Side-chain replacements in a minibinder against a DUF488 family protein

The target is a DUF488 family protein from Hyphomicrobiales.

Target sequence: MIVSLGRDLTAALLAPDDFKALSLRLDASWPAGLSDEDIRSGLSEWGSLEDLSHVWVPVQQLRRLGPQDANWLSRFDAMIERAAQYGWTRKQAAEVRMHIDPFSRK

Starting binder sequence: GPGLSPAERARLERRRAELLKQLAPLEDEMWKMFAKEYPRYKREMKEKAKSRAGKREIARRYEERLDKKWPYFDREIGPLQKQLAAVEARLA

Predicted structure:
Amino acid sequence: MIVSLGRDLTAALLAPDDFKALSLRLDASWPAGLSDEDIRSGLSEWGSLEDLSHVWVPVQQLRRLGPQDANWLSRFDAMIERAAQYGWTRKQAAEVRMHIDPFSRK
Amino acid sequence: GPGLSPAERARLERRRAELLKQLAPLEDEMWKMFAKEYPRYKREMKEKAKSRAGKREIARRYEERLDKKWPYFDREIGPLQKQLAAVEARLA
Repeated sequence: MIVSLGRDLTAALLAPDDFKALSLRLDASWPAGLSDEDIRSGLSEWGSLEDLSHVWVPVQQLRRLGPQDANWLSRFDAMIERAAQYGWTRKQAAEVRMHIDPFSRK
Repeated sequence: GPGLSPAERARLERRRAELLKQLAPLEDEMWKMFAKEYPRYKREMKEKAKSRAGKREIARRYEERLDKKWPYFDREIGPLQKQLAAVEARLA
């Protein structure tokens, strides 16, 4: 699934049924050519930048963006459990690592 | 959803189970790819990154390695996930 994030930290879930990976996309409201420090500062209330390609995000923050039906929630929780098995979670699965889409860093 | 006979529901549940079974090994392949590439990237950052430009180049190469493998996962997993979503929508 892809999270589309505006500069104001308004988030929307794109492709909610794509459980392949957790990607963050910075939408068109973000200025082009931002430094790493500007991106870190702009993201600081939404997630914790780990490095140039990865951000730690509260799992419940992502869960609330999706469809709230039982099947989707079960698949989301299963994806997080699998991510934890491969070291993609921290704080006892309270946070998950998301990949930052390179195109959003133009 | 509304209008499903018990027989139709049973067929959809079997199809759902079949799709989940097909997805599991492909999703494990994808996670194994991340589990291989991420430690390599972190090691390069620790050992070789001496400047901001050097860090960006290490990140660019990591992304390039992921991008070379990603079309396979899009092709193999994507259609199965779309079919699964359609089955689950009918069961809702």

Every structure and outcome described here comes from computational prediction, and none has been measured.

1. R56Y+W70M+F73W is predicted to be very harmful. In the starting binder's second helix, R56 forms a salt bridge with target D36, W70 lies against target K20 and A21, and F73 grazes that same lysine. Tyrosine cannot supply the charge pairing, and the other replacements redistribute bulk around target K20. The variant has no reliable placement on the target, and no single replacement can be blamed.

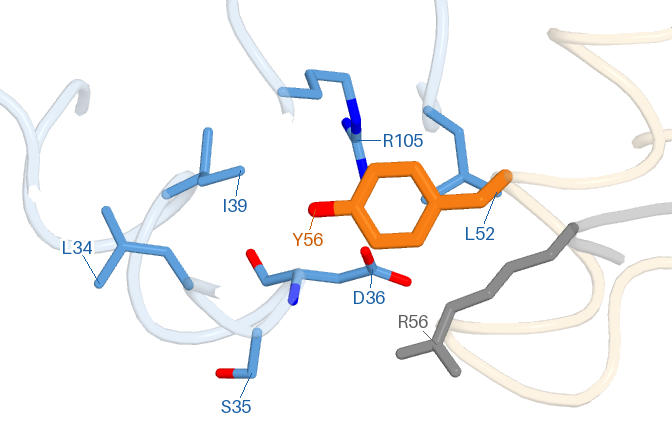
R56Y laid onto the starting pose near target S35, D36 and L52, with the old side chain gray, the new one orange and target residues blue. These views use one predicted model apiece and draw its polar contacts as dashes; the text follows the consensus of the predictions, so the two can differ.

2. W31D+R56N+E88K comes out far behind the starting design in the prediction. W31, in the binder's first helix, rests among target R82, A83, Y86 and W88, a surface that a small, charged aspartate would cover poorly. The other replacements remove the charge paired with target D36 and reverse the one paired with target R75. Any of these could explain why no dependable complex emerges.

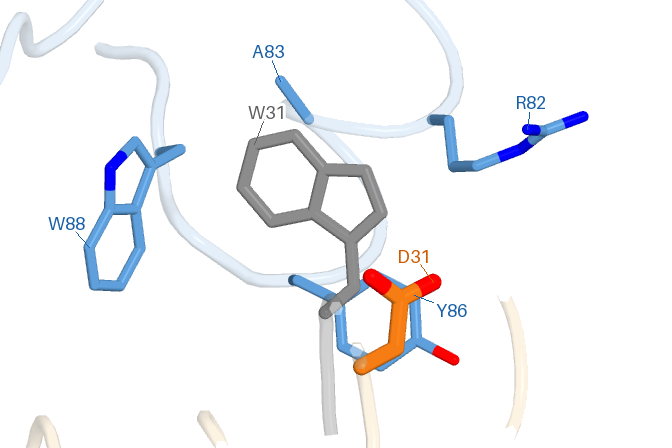
W31D superimposed on the starting pose, with target R82, A83, Y86 and W88.

3. With F34Q+D67E, predicted binding is improved. Binder F34 leans on target W88, whereas Q34 donates a hydrogen bond to the backbone of target K20, which a phenyl ring cannot do. Nearby, binder E27 gains contact with target F19 and K20, and binder D28 with target Y86. Position 67 makes no lasting contact in either form, so Q34 is the likelier cause, although it is not tested alone. This variant becomes the working design.

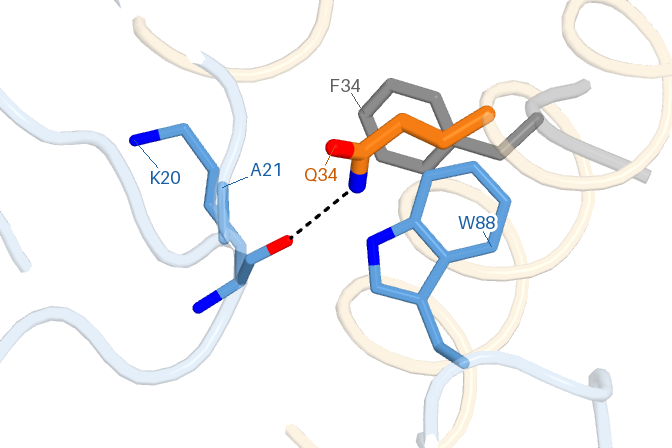
F34Q beside target K20, A21 and W88.

4. D28P+A59P is strongly disfavored by the calculation. Binder D28 makes a salt bridge with target R82 and a hydrogen bond to target Y86, while binder A59 touches target L52. Proline lacks the backbone NH that a helix uses for hydrogen bonding, and here one enters each helix. Distortion may therefore compound the loss of the carboxylate, though the variant's pose is too uncertain to tell.

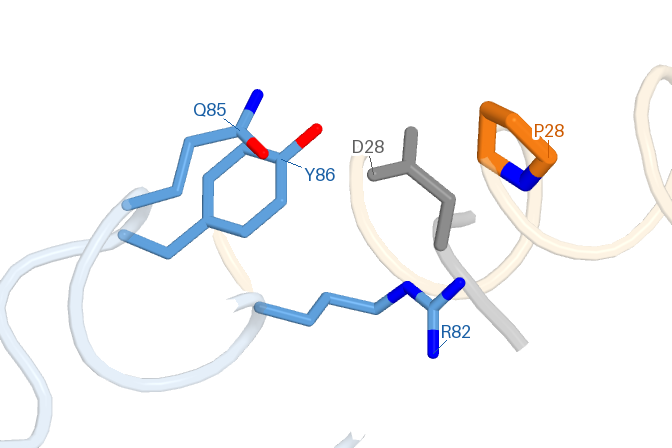
D28P laid onto the working design's pose near target R82, Q85 and Y86.

5. W31H+R52S is expected to reduce affinity sharply. In the working design, W31 hydrogen-bonds to the target backbone at F19 and K20 and nestles among target A21, L22, M79, R82, A83, Y86 and W88. Binder R52 only brushes target S35 and D36. No credible pose results, and the likelier reason is that histidine, smaller and more polar than tryptophan, cannot fill this pocket.

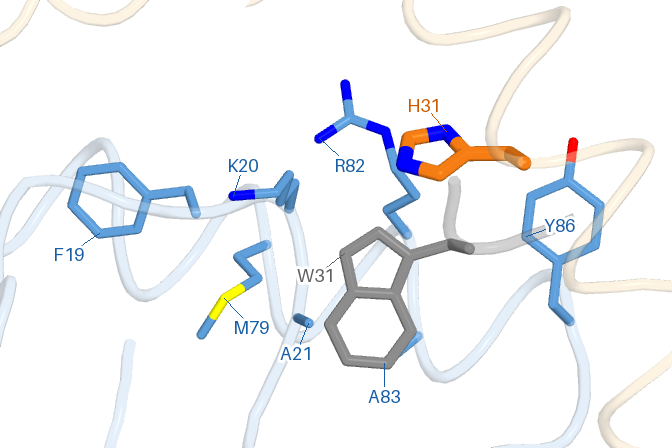
W31H overlaid on the working design's pose among target F19, K20, M79, R82 and Y86.

6. For E27R+M45R, predicted binding is greatly reduced, and the binder's position becomes uncertain. Binder E27 lies against target F19 and K20 and pairs with target R82, while binder M45 scarcely reaches target L52. Arginine at 27 would bring a positive charge to an already basic patch. Repulsion is a reasonable inference, although M45R may contribute.

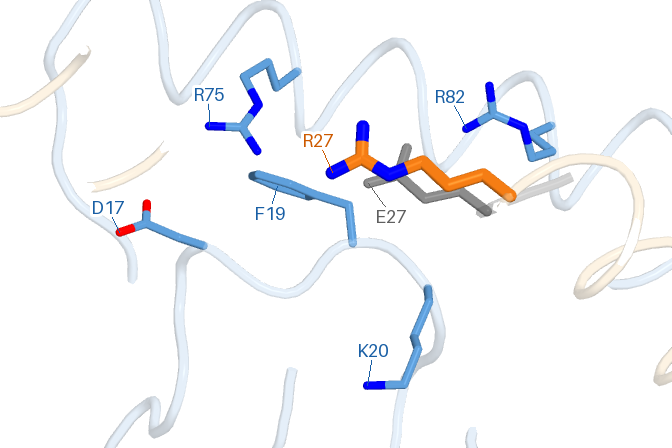
E27R placed on the working design's pose near target F19, K20, R75 and R82.

7. Y62I+L66V falls far behind in the prediction. Binder Y62 contacts target S53 and H54, hydrogen-bonding to the histidine, and binder L66 meets target H99. Neither shorter side chain keeps a steady contact, and both are beta-branched, which generally suits helices less well. Binder Y38 also loses its hydrogen bonds to target E50 and R97. New contacts elsewhere, including binder R16 with target N71, apparently do not compensate.

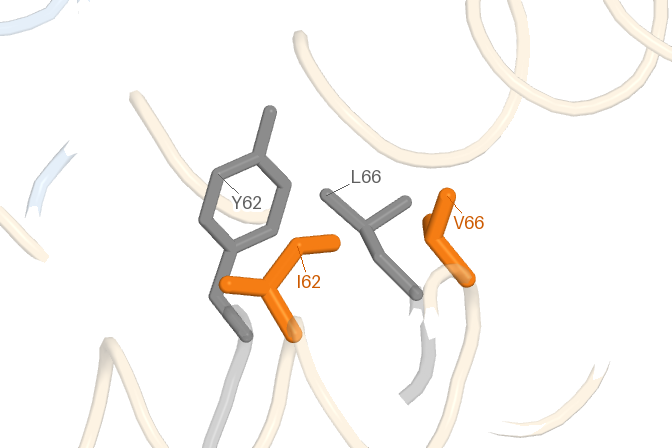
Y62I+L66V, with the earlier binder laid onto the variant's pose and no target residue near enough to draw.

8. The calculation disfavors Y41G+M45V+Y62H. Binder Y41 and Y62 flank target H54 from different helices, and Y41 also hydrogen-bonds to target D51. None of the new residues holds a contact, and binder Y38 again gives up its bonds to target E50 and R97. Together with the previous variant, this suggests that large rings around target H54 help seat their neighbors.

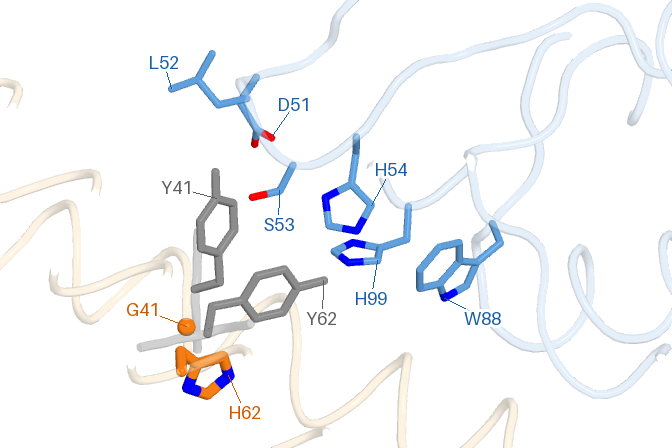
Y41G+Y62H with target D51, S53, H54, W88 and H99.

9. K32L+F73Y+D74Q is predicted to do substantial harm, and yields no trustworthy pose. Binder K32 rests on target Y86, while binder F73 and D74 meet target K20 through packing and a salt bridge, respectively. Glutamine removes that countercharge, and tyrosine adds a hydroxyl beside it. Disturbing the lysine's surroundings is a plausible cause, but the effect of K32L cannot be separated out.

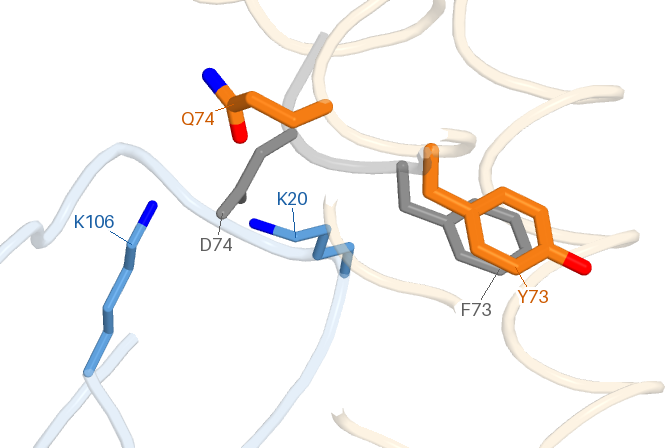
F73Y+D74Q laid onto the working design's pose, with target K20 and K106.

10. A large loss of affinity is expected from E27K+D28A+E88Q. The binder's E27 and D28 both pair with target R82, and its E88 pairs with target R75. The replacements reverse the first charge and neutralize the others, and the complex is no longer well defined. As in variant 6, the result suggests that this arginine-bearing target helix prefers acidic partners.

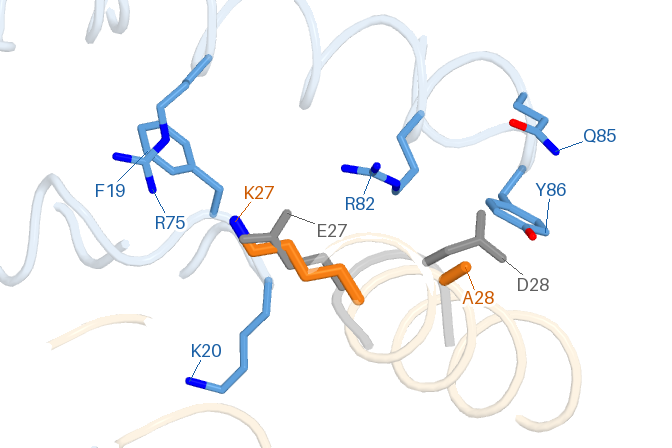
E27K+D28A superimposed on the working design's pose near target K20, R75, R82 and Y86.

11. D28N+Y41F+W70M comes out behind in the prediction. Binder N28 keeps the hydrogen bond to target Y86 but loses the salt bridge with target R82. Binder F41 retains its packing on target D51 and H54 without the hydrogen bond, and binder M70 only skims target K20. The missing charge at 28 is a plausible cause, but this variant alone cannot distinguish among the losses.

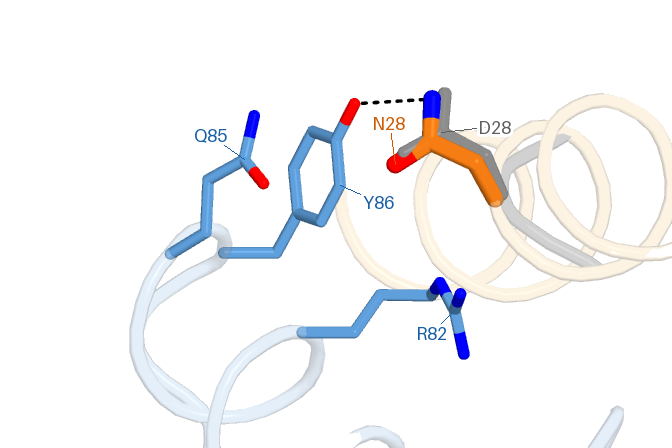
D28N beside target R82, Q85 and Y86.

12. K55L+E67P is heavily disfavored by the calculation. Direct contacts explain little, since binder K55 hardly touches target L52 and binder E67 has no steady partner. The pose shifts, however, and the distant salt bridge between binder D28 and target R82 is lost. Proline probably distorts the second helix, illustrating how a position without contacts may still shape the interface.

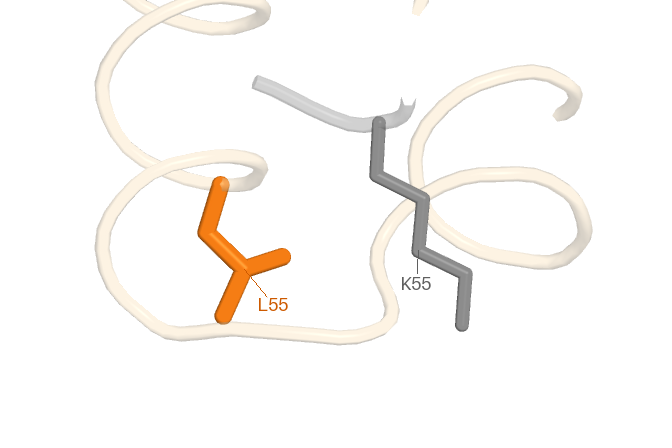
K55L, with the earlier binder overlaid on the variant's pose and no target residue within drawing range.

13. Y41F+A49G+E63A is expected to enhance affinity. Binder F41 gives up the hydrogen bond to target D51 but lies against target D51, S53 and H54. Binder A63 stays on target P102 while dropping the glutamate's contacts with target S53 and H99, and binder loop position 49 has no stable contact before or after. Binder R16 gains a hydrogen bond to target N71, while binder E27 loses its pairing with target R82. The contacts do not clearly explain the gain; perhaps the removed polar groups did not repay the cost of shedding water. All three replacements are carried forward.

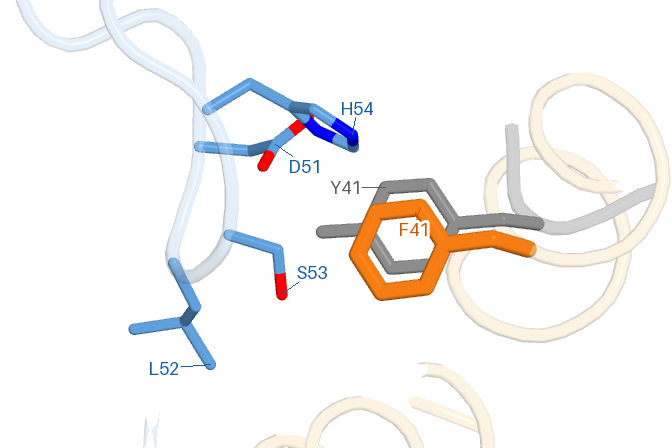
Y41F against target D51, L52, S53 and H54.

14. L23I+M30S is predicted to be helpful. Binder position 23 only grazes target R75 in either form. At binder position 30, serine preserves methionine's contact with target K20 and adds a hydrogen bond to its backbone. This echoes variant 3 and points to a preference for polar partners along that target loop, although L23I may share the credit. Binder Y38 also regains contact with target W88. Both replacements join the working design.

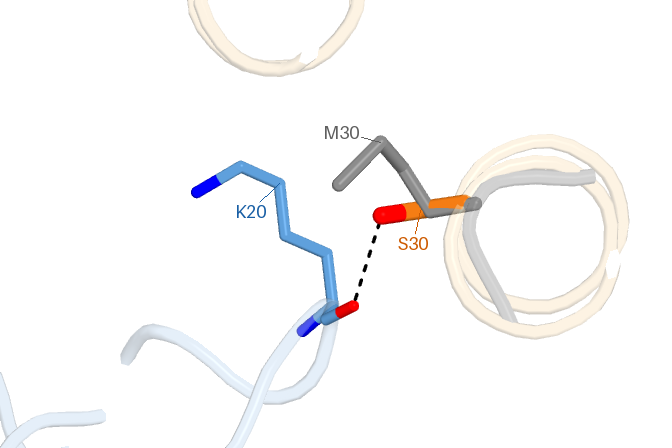
M30S next to target K20.

15. With F41Y+R52G+Q81D, predicted binding is essentially unchanged. The restored hydroxyl bonds to target D51 and S53, and binder D81 forms a salt bridge with target R75 where glutamine made a hydrogen bond. Glycine, however, forfeits binder R52's contacts with target S35 and the backbone of target G33. Gains and losses may cancel, or each may be small. The working design stays as it is.

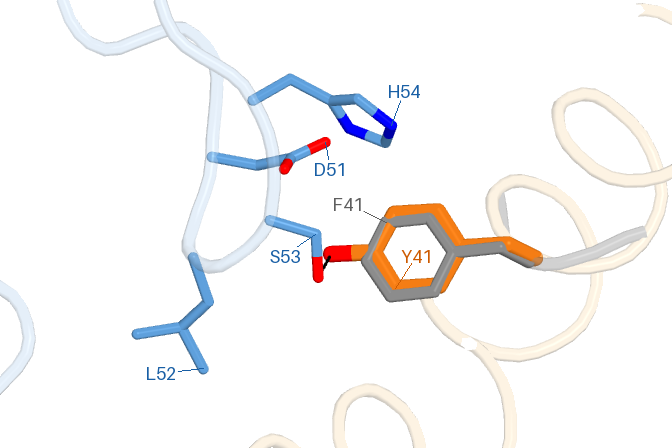
F41Y alongside target D51, L52, S53 and H54.

16. K32E+W70M is predicted to be harmless, but offers no gain and is not kept. Binder position 32 touches target Y86 with either charge, suggesting that the side chain's hydrocarbon portion does the work. Binder M70 still contacts target K20, and binder Q34 takes up contact with target A21. Since W70M is tolerated here and Y41F in variant 13, D28N becomes the leading suspect in variant 11, though the backgrounds differ.

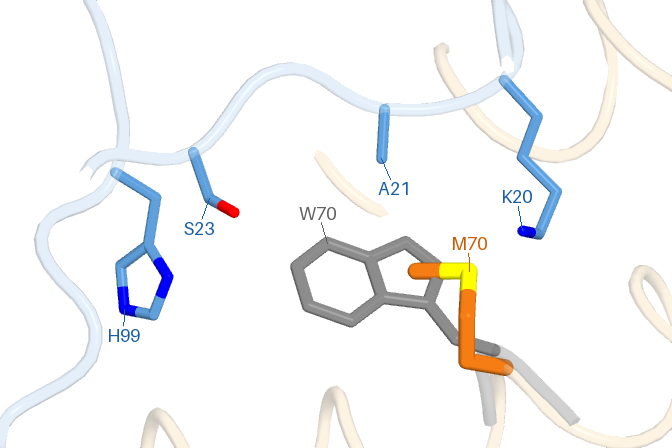
W70M with target K20, A21, S23 and H99.

The best design overall is variant 14, which carries L23I+M30S+F34Q+Y41F+A49G+E63A+D67E and comes out far ahead of the starting design in the prediction.

Final binder sequence: GPGLSPAERARLERRRAELLKQIAPLEDESWKMQAKEYPRFKREMKEKGKSRAGKREIARRYAERLEKKWPYFDREIGPLQKQLAAVEARLA

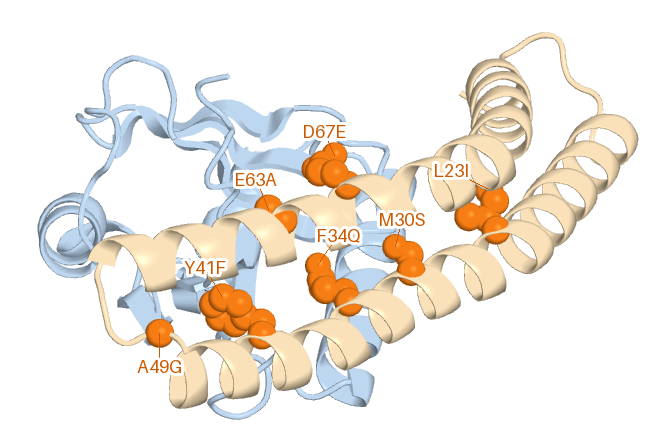
The whole final complex, with the target pale blue, the binder pale orange and side chains that differ from the start as orange spheres.

The predictions favor a binder that sets tryptophan at position 31 into the pocket lined by target M79, A83, Y86 and W88, with acidic residues at 27 and 28 facing target R75 and R82. Around target K20, they favor polar side chains able to reach the backbone, such as binder S30 and Q34, with packing from binder 70 and 73 and a countercharge at 74. Around target H54, they favor aromatic rings: binder Y62, phenylalanine or tyrosine at 41, and Y38, which is never replaced but bonds to target E50 and R97. Alanine suffices at binder 63, and positions 32 and 70 allow some latitude.

The calculations argue against proline in either binder helix, positive charge at 27, loss of the acid at 28, and smaller side chains at 31 or 62. Because every variant combines replacements, each of these single-position preferences remains an inference.